# Tuning a minibinder against Sutterella LolA

The target is LolA from Sutterella, a carrier protein that ferries lipoproteins to the bacterial outer membrane. The sequence used here may represent only part of the protein.

Target sequence: MTAHPNRCLVRTFTALALAAALPFAAHSSACASDAPPAAAEVATLPAFDAMPAGSSEELQKLLAPLAAAHVSGGFEERRTVPGFPKPMVTTGVFEVAGERLFWRAEKPFPSVMTVGPEGVVIESGGEKQMLASADVPAAGRIAELLTGVLSGRFDALTALFDVRARRAGDGVCAAAKPRAAELAQYVGEIRAAGRTHVEHIELLSPQGDRTEILFSGVSARR

The site combines strands and loops. One target loop runs from Val81 to Lys86, flanked by the strand residues Arg79 and Met88, with Asp209 nearby. Another presents Pro108, Phe109 and Pro110 just after Lys107. Ser124 to Glu127, along with Phe13 and Phe24, complete the site. The binder has 63 residues and forms two helices.

Starting binder: DREKQLLKKRFRKYLDFYKSKLKNLEKDREDESEEERERRKERIKDARAFLRELEEQFREIFD

The two are predicted to dock like this:
């Protein structure tokens, strides 16, 4: 009878495994209002509300320095859940070329997410799952948006999100809030920054979870 | 108090999720090469250490 996990558990587990790319997992109602500060806190990126609005042409000019035809490197993802004493940390490697993404989480739980013409596929624990047909329909769309952000192509993001950007030192920072109700239940805000490629991403869930992704050893080609 | 109960429920969901992922990682594989088996053993060690630490955090907060 209970040979399969129920759909609620499967959705929760899948989304938690993808915490960096997918804010879905722990969207339980009535989460804590204020997150306690994480030890060794990473600097928070500028918020959407602290940035000027601008035309899409101004935005594209501001974000153009982040564009790259190929990006690869390592990542460290830190997910801070309100009330948890320590962030949950995942490390791995990634590669973006064109509209294709390879995202391999290595520790502590191995998984591979690929984005390509066949859609979004996750392989974890010997199981393969198509996100577009999974229990988390928005997760596949978010993975495709992340692929664009990593390559510095923000067209799909601006279609679905209100995006603001400004210069920050010798680089650029940007923040986005979803327009569509479908996405707003999973994504509260996306923030990104970098100089010649995206170096830092923050994902904020509607429930107050914060996922920070820092990239290292990055090789980027225009 | 209510906030602590909600936190405990949420923490338990994370514990259950990672316990399930560890269980899947520990499953026997039929078509596994020797190199793949060794990599999986190393990942099991990493995953067990992660889960043990998370369980310790849970006990510190709620026990």
């Amino acid at each position: 009878m209970t040979a399969h996990p129920n759909r609620c558990l499967v959705r929760t587990f899948t989304a938690l495994a993808l915490a960096a790319a997918l804010p879905f997992a722990a969207h339980s109602s009535a989460c804590a209002s204020d997150a306690p500060p994480a030890a060794a806190e990473v600097a928070t990126l500028p918020a959407f509300d602290a940035m000027p609005a601008g035309s899409s042409e101004e935005l594209q000019k501001l974000l153009a320095p982040l564009a790259a035809a190929h990006v690869s490197g390592g990542f460290e993802e830190r997910r801070t859940v309100p009330g948890f004493p320590k962030p949950m940390v995942t490390t791995g490697v990634f590669e973006v070329a064109g509209e294709r993404l390879f995202w391999r989480a290595e520790k502590p739980f191995p998984s591979v997410m690929t984005v390509g013409p066949e859609g979004v596929v996750i392989e974890s624990g010997g199981e393969k799952q198509m996100l577009a047909s999974a229990d988390v329909p928005a997760a596949g769309r978010i993975a495709e948006l992340l692929t664009g952000v990593l390559s510095g192509r923000f067209d799909a993001l601006t279609a679905l999100f209100d995006v603001r950007a400004r210069r920050a030192g010798d680089g650029v920072c940007a923040a986005a809030k979803p327009r569509a109700a479908e996405l707003a239940q999973y994504v509260g805000e996306i923030r990104a920054a970098g100089r010649t490629h995206v170096e830092h991403i923050e994902l904020l869930s509607p429930q107050g979870d914060r996922t920070e992704i820092l990239f290292s050893g990055v090789s980027a080609r225009r | 108090d209510r906030e602590k109960q909600l936190l405990k429920k949420r923490f338990r969901k994370y514990l259950d999720f990672y316990k399930s992922k560890l269980k899947n990682l520990e499953k026997d594989r039929e078509d596994e090469s020797e190199e793949e088996r060794e990599r999986r053993k190393e990942r099991i060690k990493d995953a067990r250490a992660f889960l043990r630490e998370l369980e310790e955090q849970f006990r510190e907060i709620f026990d």

All structures and binding effects here, however plausible, are computed predictions rather than measurements. Each design is built on the current lead, the best so far, beginning with the starting binder.

## L7F/Y14N/Y18I

In the first helix, binder Leu7 rests on target Gly83 and Phe84. Binder Tyr14 lies against target Leu16, Val81, Phe84 and Met88 and hydrogen-bonds to Arg79, while binder Tyr18 covers target Met88 and Phe109.

Compared with the current lead, this design shows a large predicted loss of affinity. No reliable bound arrangement emerges. Removing both tyrosine rings probably strips away much of the nonpolar contact, though the replacements cannot be judged separately.

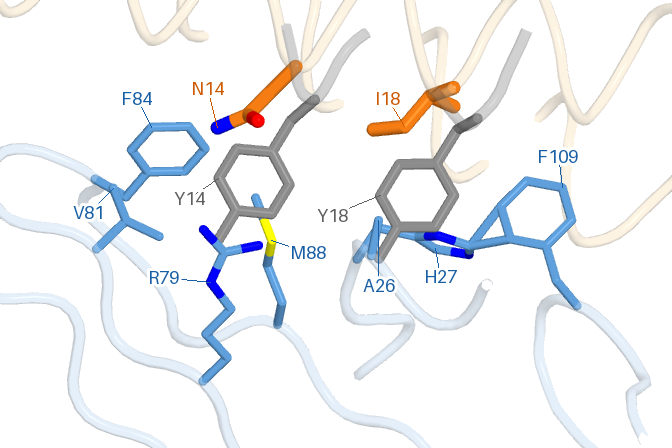
Y14N/Y18I near target Arg79, Phe84, Met88 and Phe109, with old side chains gray, new ones orange and target residues blue. Each close-up shows one of several predicted models, with close polar atoms joined by dashes; the discussion ignores those that don't recur across predictions.

## D46V/E53Q

In the second helix, binder Asp46 touches target Pro108, and binder Glu53 forms a salt bridge with target Lys86.

The predicted verdict is essentially unchanged binding, so the lead stays. Binder Val46 meets target Lys107 and Pro108, and binder Leu22 picks up target Phe109, but Gln53 finds no lasting partner. The added packing may offset the lost salt bridge, or neither may matter much.

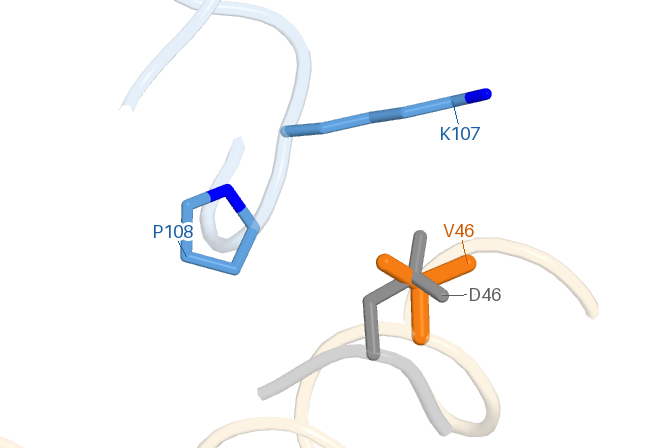
D46V beside target Lys107 and Pro108.

## Y14H/Y18F/R37E

This design replaces binder Tyr14 and Tyr18, which together span target Arg79, Val81, Phe84, Met88 and Phe109. It also changes binder Arg37, which makes no consistent contact.

Modelled binding deteriorates, and the design is set aside. Binder Phe18 keeps the tyrosine's partners and adds target Phe24, while Glu37 stays off the interface. Binder His14 retains only target Phe84 and Met88, making its smaller ring the likeliest cause.

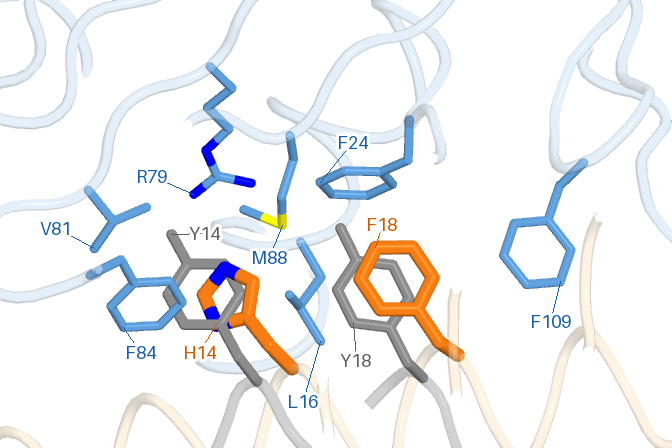
Y14H/Y18F among target Phe24, Arg79, Val81, Phe84, Met88 and Phe109.

## R10K/E53D

Binder Arg10 forms a salt bridge with target Asp209 but also sits near the like charge of target Arg79. Binder Glu53 pairs with target Lys86.

The binder carrying R10K/E53D shows a predicted gain in affinity and becomes the current lead. Both salt bridges survive. Binder Lys10 also leans on target Val81 and no longer crowds Arg79. Relief of that repulsion is a plausible explanation, although the shorter acid at binder position 53 may contribute.

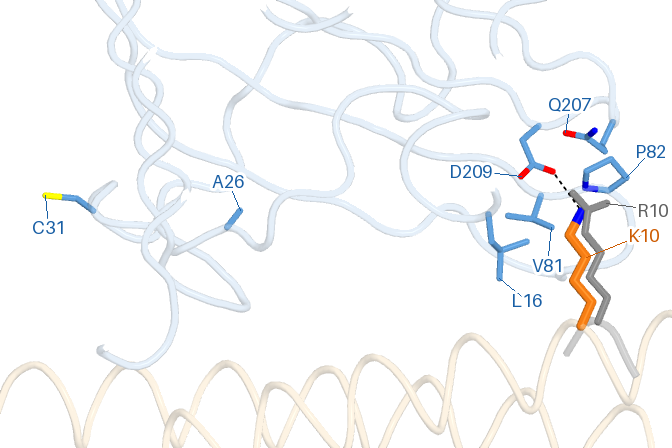
R10K near target Val81, Pro82 and Asp209.

## F11D/K13F/F50M

Binder Phe11 lies against target Phe84, and binder Lys13 against target Thr12. Binder Phe50 sits among target Met88, Pro108 and Phe109.

The computed verdict is sharply reduced binding, and the lead is kept. The model finds no dependable placement for the binder. A charge facing target Phe84 and a flexible methionine in place of a flat ring could each disrupt the nonpolar interface.

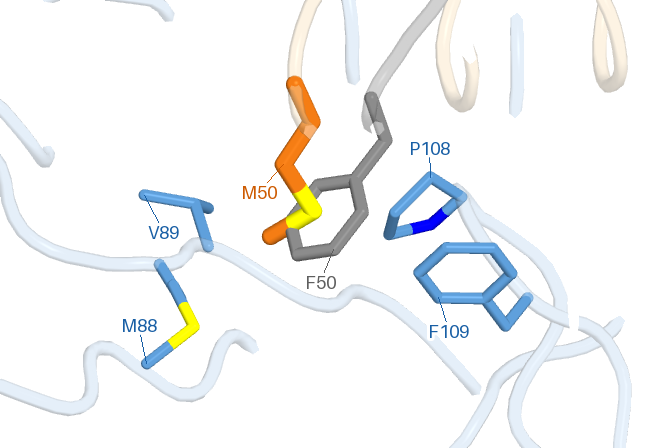
F50M beside target Met88, Pro108 and Phe109.

## Y14W/L22R

In the current lead, binder Tyr14 contacts target Leu16, Val81, Phe84 and Met88, and hydrogen-bonds to Arg79 and Asp209. Binder Leu22 only grazes target Phe109.

Predicted binding weakens, so neither replacement is adopted. Binder Arg22 is as peripheral as the leucine was. Binder Trp14 touches target Arg79, Phe84 and Met88 but loses Leu16, Val81 and the hydrogen bonds. A larger ring apparently cannot reproduce tyrosine's shape and well-placed hydroxyl.

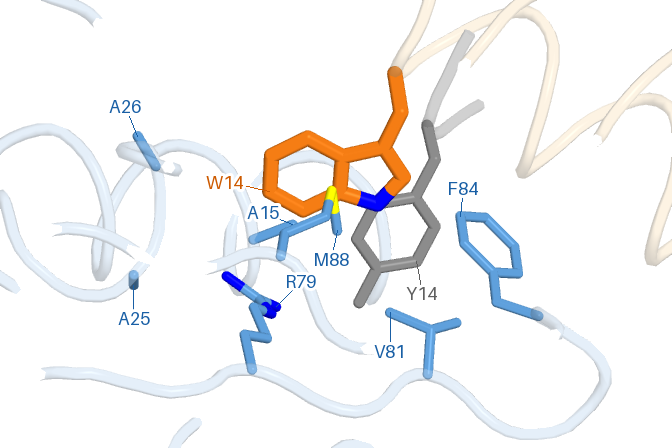
Y14W among target Arg79, Val81, Phe84 and Met88.

## Y18F/K21R/F50K

Binder Tyr18 and Phe50 both contact target Met88 and Phe109, with the latter also reaching Pro108. Binder Lys21 lies along target Phe109 and hydrogen-bonds to Ser124.

Relative to the current lead, this binder shows a steep predicted drop in affinity and is dropped. No credible complex emerges. Two of the replacements are conservative, so suspicion falls on F50K, which would put a charge into a nonpolar patch.

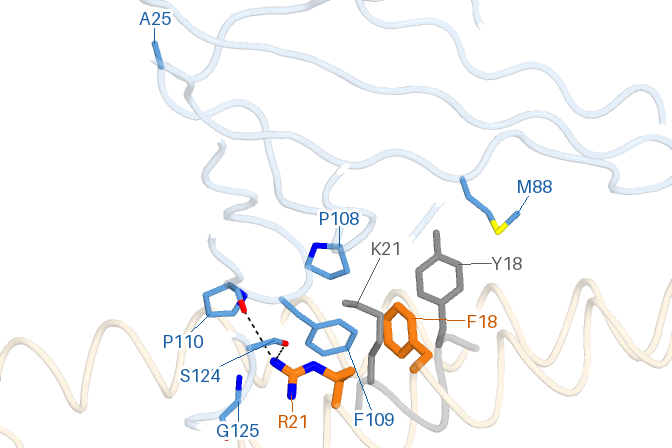
Y18F/K21R near target Met88, Phe109, Pro110 and Ser124.

## L7I/K21R/I61V

Binder Leu7 touches target Gly83 and Phe84, and binder Ile61 touches target Pro85. Binder Lys21 contacts target Phe109 and Ser124.

The modelled verdict is about the same binding, leaving the lead in place. The binder shifts, with Ile7 losing target Phe84 and Val61 keeping target Pro85. Binder Arg21 retains the lysine's contacts and adds a hydrogen bond to the backbone of target Pro110, while binder Gln57 gains one to the backbone of target Lys86. Extra hydrogen bonds may bring little when they replace bonds to water.

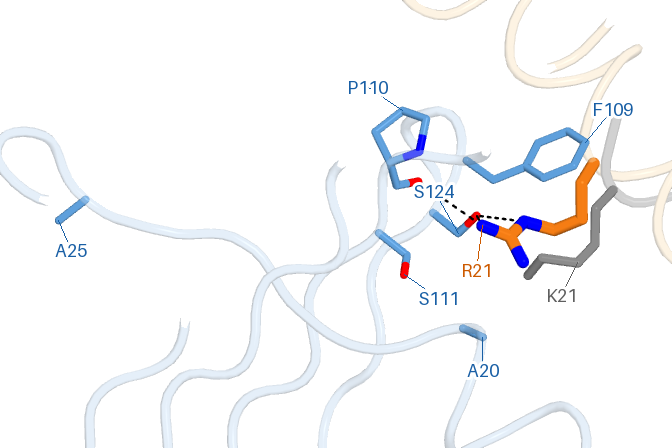
K21R beside target Phe109, Pro110 and Ser124.

## D46M/A47Y/F50Y

Binder Asp46 now touches target Lys107. Binder Ala47 sits against target Phe109, and binder Phe50 against target Met88, Pro108 and Phe109.

Computed binding falls far below that of the lead, which stands. No trustworthy pose is found. All these side chains grow, particularly at position 47, and together they may overfill the space against the target loop.

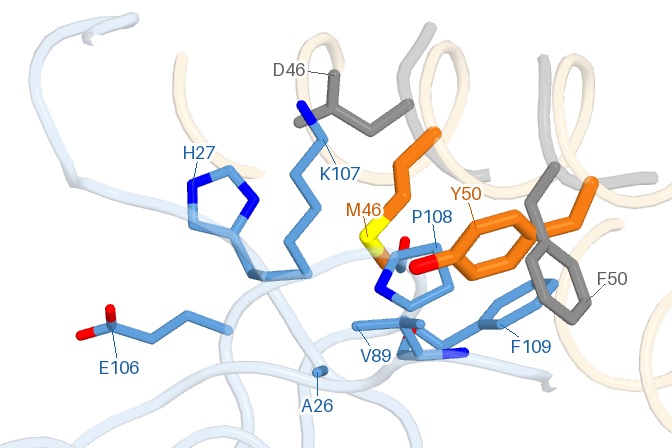
D46M/F50Y laid onto the earlier design's pose, near target Lys107, Pro108 and Phe109.

## F11V/F17W/R29Y

Binder Phe11 contacts target Phe84, and binder Phe17 contacts target Phe13. In the binder's loop, Arg29 hydrogen-bonds to the backbone of target Gly125.

Against the current lead, this design shows a large predicted loss of affinity and goes no further. Binder Val11 still meets target Phe84, but Trp17 has no stable partner and Tyr29 merely brushes target Gly125. Binder Asp53 loses its salt bridge, while binder Phe58 gains target Phe84 and Pro85. Several losses may add up, with no single one clearly responsible.

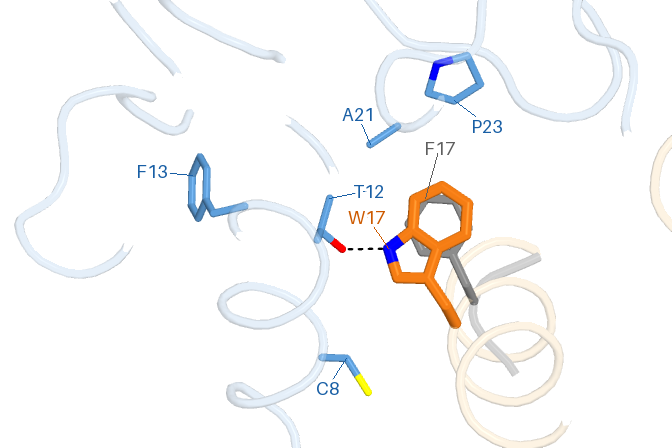
F17W near target Thr12 and Phe13.

## K4R/R43D/D46V

Binder Lys4 has no lasting target contact. Binder Arg43 rests on target Pro110, and binder Asp46 on target Lys107.

The predicted verdict is improved binding, and this design becomes the current lead. Binder Arg4 stays unengaged, Asp43 keeps target Pro110, and Val46 packs against target Pro108. Binder Tyr14 stops packing against target Arg79 but keeps its hydrogen bond there.

Valine suits proline's nonpolar ring, yet D46V brought no net gain alongside E53Q. In the starting design, binder Arg43 lay near target Lys107, so reversing its charge may also help. The credit belongs to the combination.

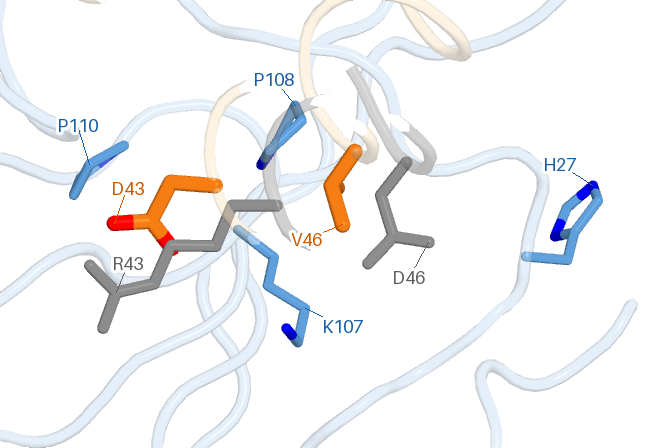
R43D/D46V beside target Lys107, Pro108 and Pro110.

## F17Y/K21R

Binder Phe17 touches target Phe13, while binder Lys21 contacts target Phe109 and hydrogen-bonds to Ser124.

Modelled binding holds steady, and the lead is unchanged. The pose shifts, leaving binder Tyr17 only skimming target Leu16 and Ala20. Binder Arg21 keeps target Phe109 but lacks the hydrogen bond. Neither lost contact appears essential.

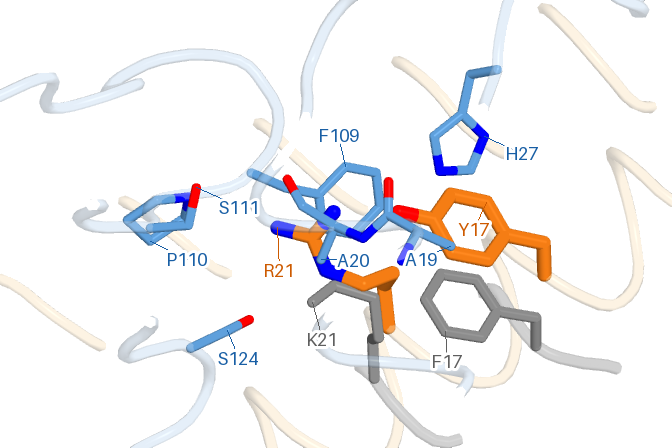
F17Y/K21R near target Ala20, Phe109 and Ser124.

## Y14H/F17D/K19R

Binder Tyr14 covers target Val81, Phe84 and Met88 and hydrogen-bonds to Arg79. Binder Phe17 meets target Phe13, and binder Lys19 has no regular partner.

This binder shows lower predicted affinity than the current lead and is not kept. Binder His14 preserves the bond to target Arg79 but again misses Val81, while Asp17 and Arg19 make no stable contacts. As the pose moves, binder Lys10 gains target Phe84, binder Lys21 loses target Ser124, and binder Phe50 loses target Met88. The hydrogen bond alone seems insufficient at position 14, though F17D may share the blame.

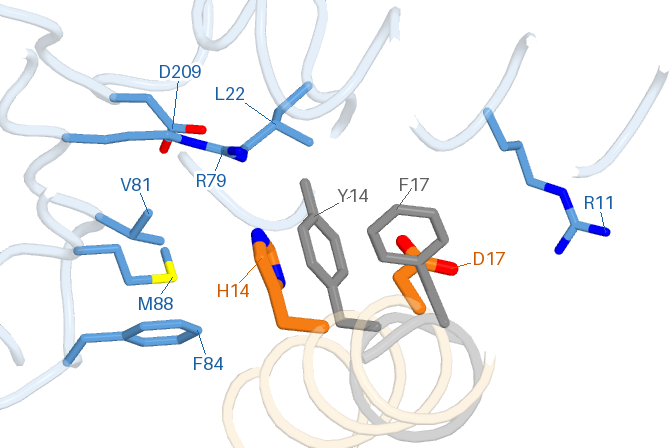
Y14H/F17D with target Arg79, Val81, Phe84 and Met88.

## K21R/N24K

Binder Lys21 contacts target Phe109 and Ser124, while binder Asn24 lightly touches target Gly125 and Glu127.

The computed verdict is little change in binding, so the lead remains. Binder Arg21 adds a hydrogen bond to the backbone of target Pro110, and Lys24 forms a salt bridge with target Glu127. However, the pose shifts and binder Phe17 leaves target Phe13. The polar gains may be offset, or too exposed to water to matter.

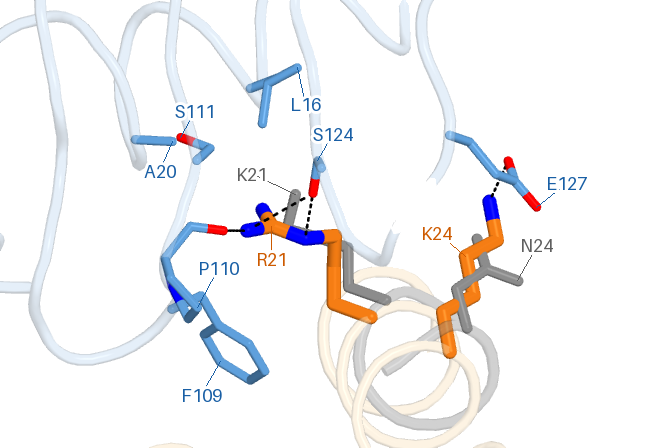
K21R/N24K beside target Phe109, Pro110, Ser124 and Glu127.

## R29S/D53L/Q57M

Binder Arg29 grazes target Gly125 and Gly126. Binder Asp53 pairs with target Lys86, and binder Gln57 lies against target Pro85 and Lys86.

Predicted binding deteriorates severely, and the design is discarded. No bound arrangement is convincing. Surrounding target Lys86 with nonpolar groups may be costly, but losing the salt bridge is unlikely to be the whole explanation, since the design with E53Q tolerated that.

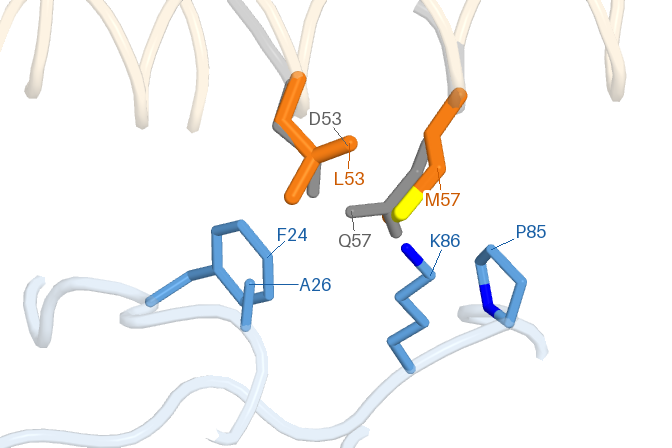
D53L/Q57M laid onto the earlier design's pose, near target Pro85 and Lys86.

## F17Y/F50Y

Binder Phe17 touches target Phe13. Binder Phe50 now nestles among target Phe24, Met88, Pro108 and Phe109.

Compared with the current lead, this design shows a modelled loss of affinity and is passed over. Binder Tyr17 moves to target Leu16, and Tyr50 loses target Phe24 and Met88. Binder Tyr18 also loses target Met88, although binder Tyr14 regains packing against target Arg79. Because F17Y was tolerated alongside K21R, the likelier problem is the hydroxyl at position 50 intruding on a nonpolar patch.

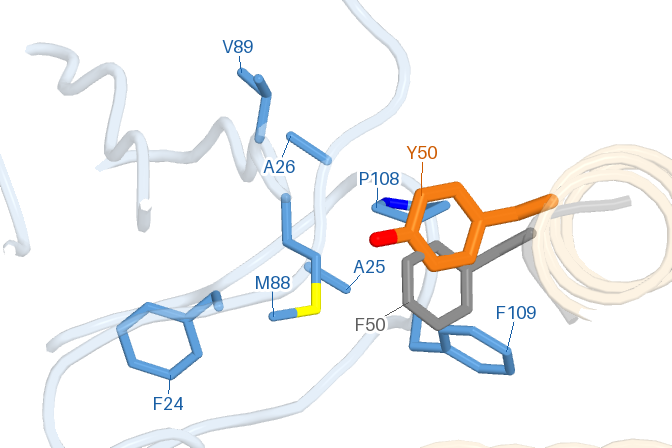
F50Y among target Phe24, Met88, Pro108 and Phe109.

## K13M/Y18F

Binder Lys13 has no consistent contact in the current lead, and binder Tyr18 covers target Met88 and Phe109.

The predicted verdict is roughly unchanged binding, so the lead stays. Binder Met13 reaches target Leu9, and Phe18 keeps the tyrosine's partners. The hydroxyl at position 18 seems dispensable, suggesting that the earlier designs with Y18F suffered from their other replacements.

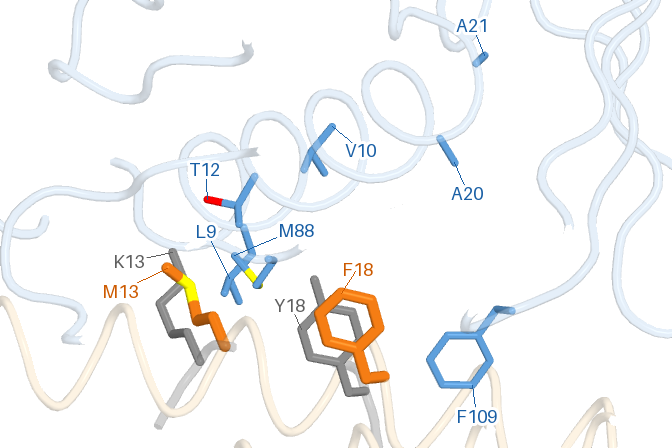
K13M/Y18F near target Leu9, Met88 and Phe109.

## The final design

The best design overall combines R10K/E53D with K4R/R43D/D46V. It is predicted to bind better than the starting binder, and its interface is modelled with confidence.

Final binder: DRERQLLKKKFRKYLDFYKSKLKNLEKDREDESEEERERRKEDIKVARAFLRDLEEQFREIFD

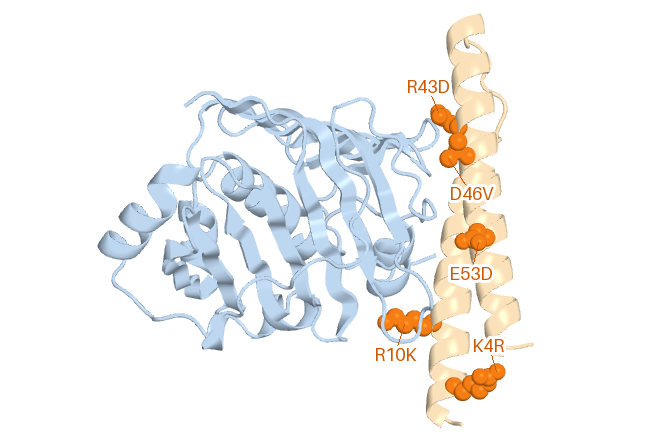
The final complex, with the target pale blue, the binder pale orange and side chains that differ from the start as orange spheres.

## What this target wants from a binder

The predictions favor an aromatic core against target Phe84, Met88 and Phe109. Binder position 14 does best as tyrosine, which reaches target Val81 while hydrogen-bonding to Arg79. Position 50 does best as phenylalanine, and position 18 accepts either ring. Every design that altered position 14 or 50 fared worse, though always with other replacements present. Binder Phe11 and the small Ala47 are also worth keeping, on less direct evidence.

Around that core, the predictions favor binder Lys10 facing target Asp209, Asp53 facing target Lys86, and Asp43 with Val46 against the target's Lys107 to Pro110 stretch. Extra polar contacts from binder positions 21 and 24 bring no clear predicted benefit. The models argue against putting charges or new hydroxyls into the nonpolar patches, crowding target Phe109, placing arginine near the target's positive residues, and leaving target Lys86 with only nonpolar neighbors.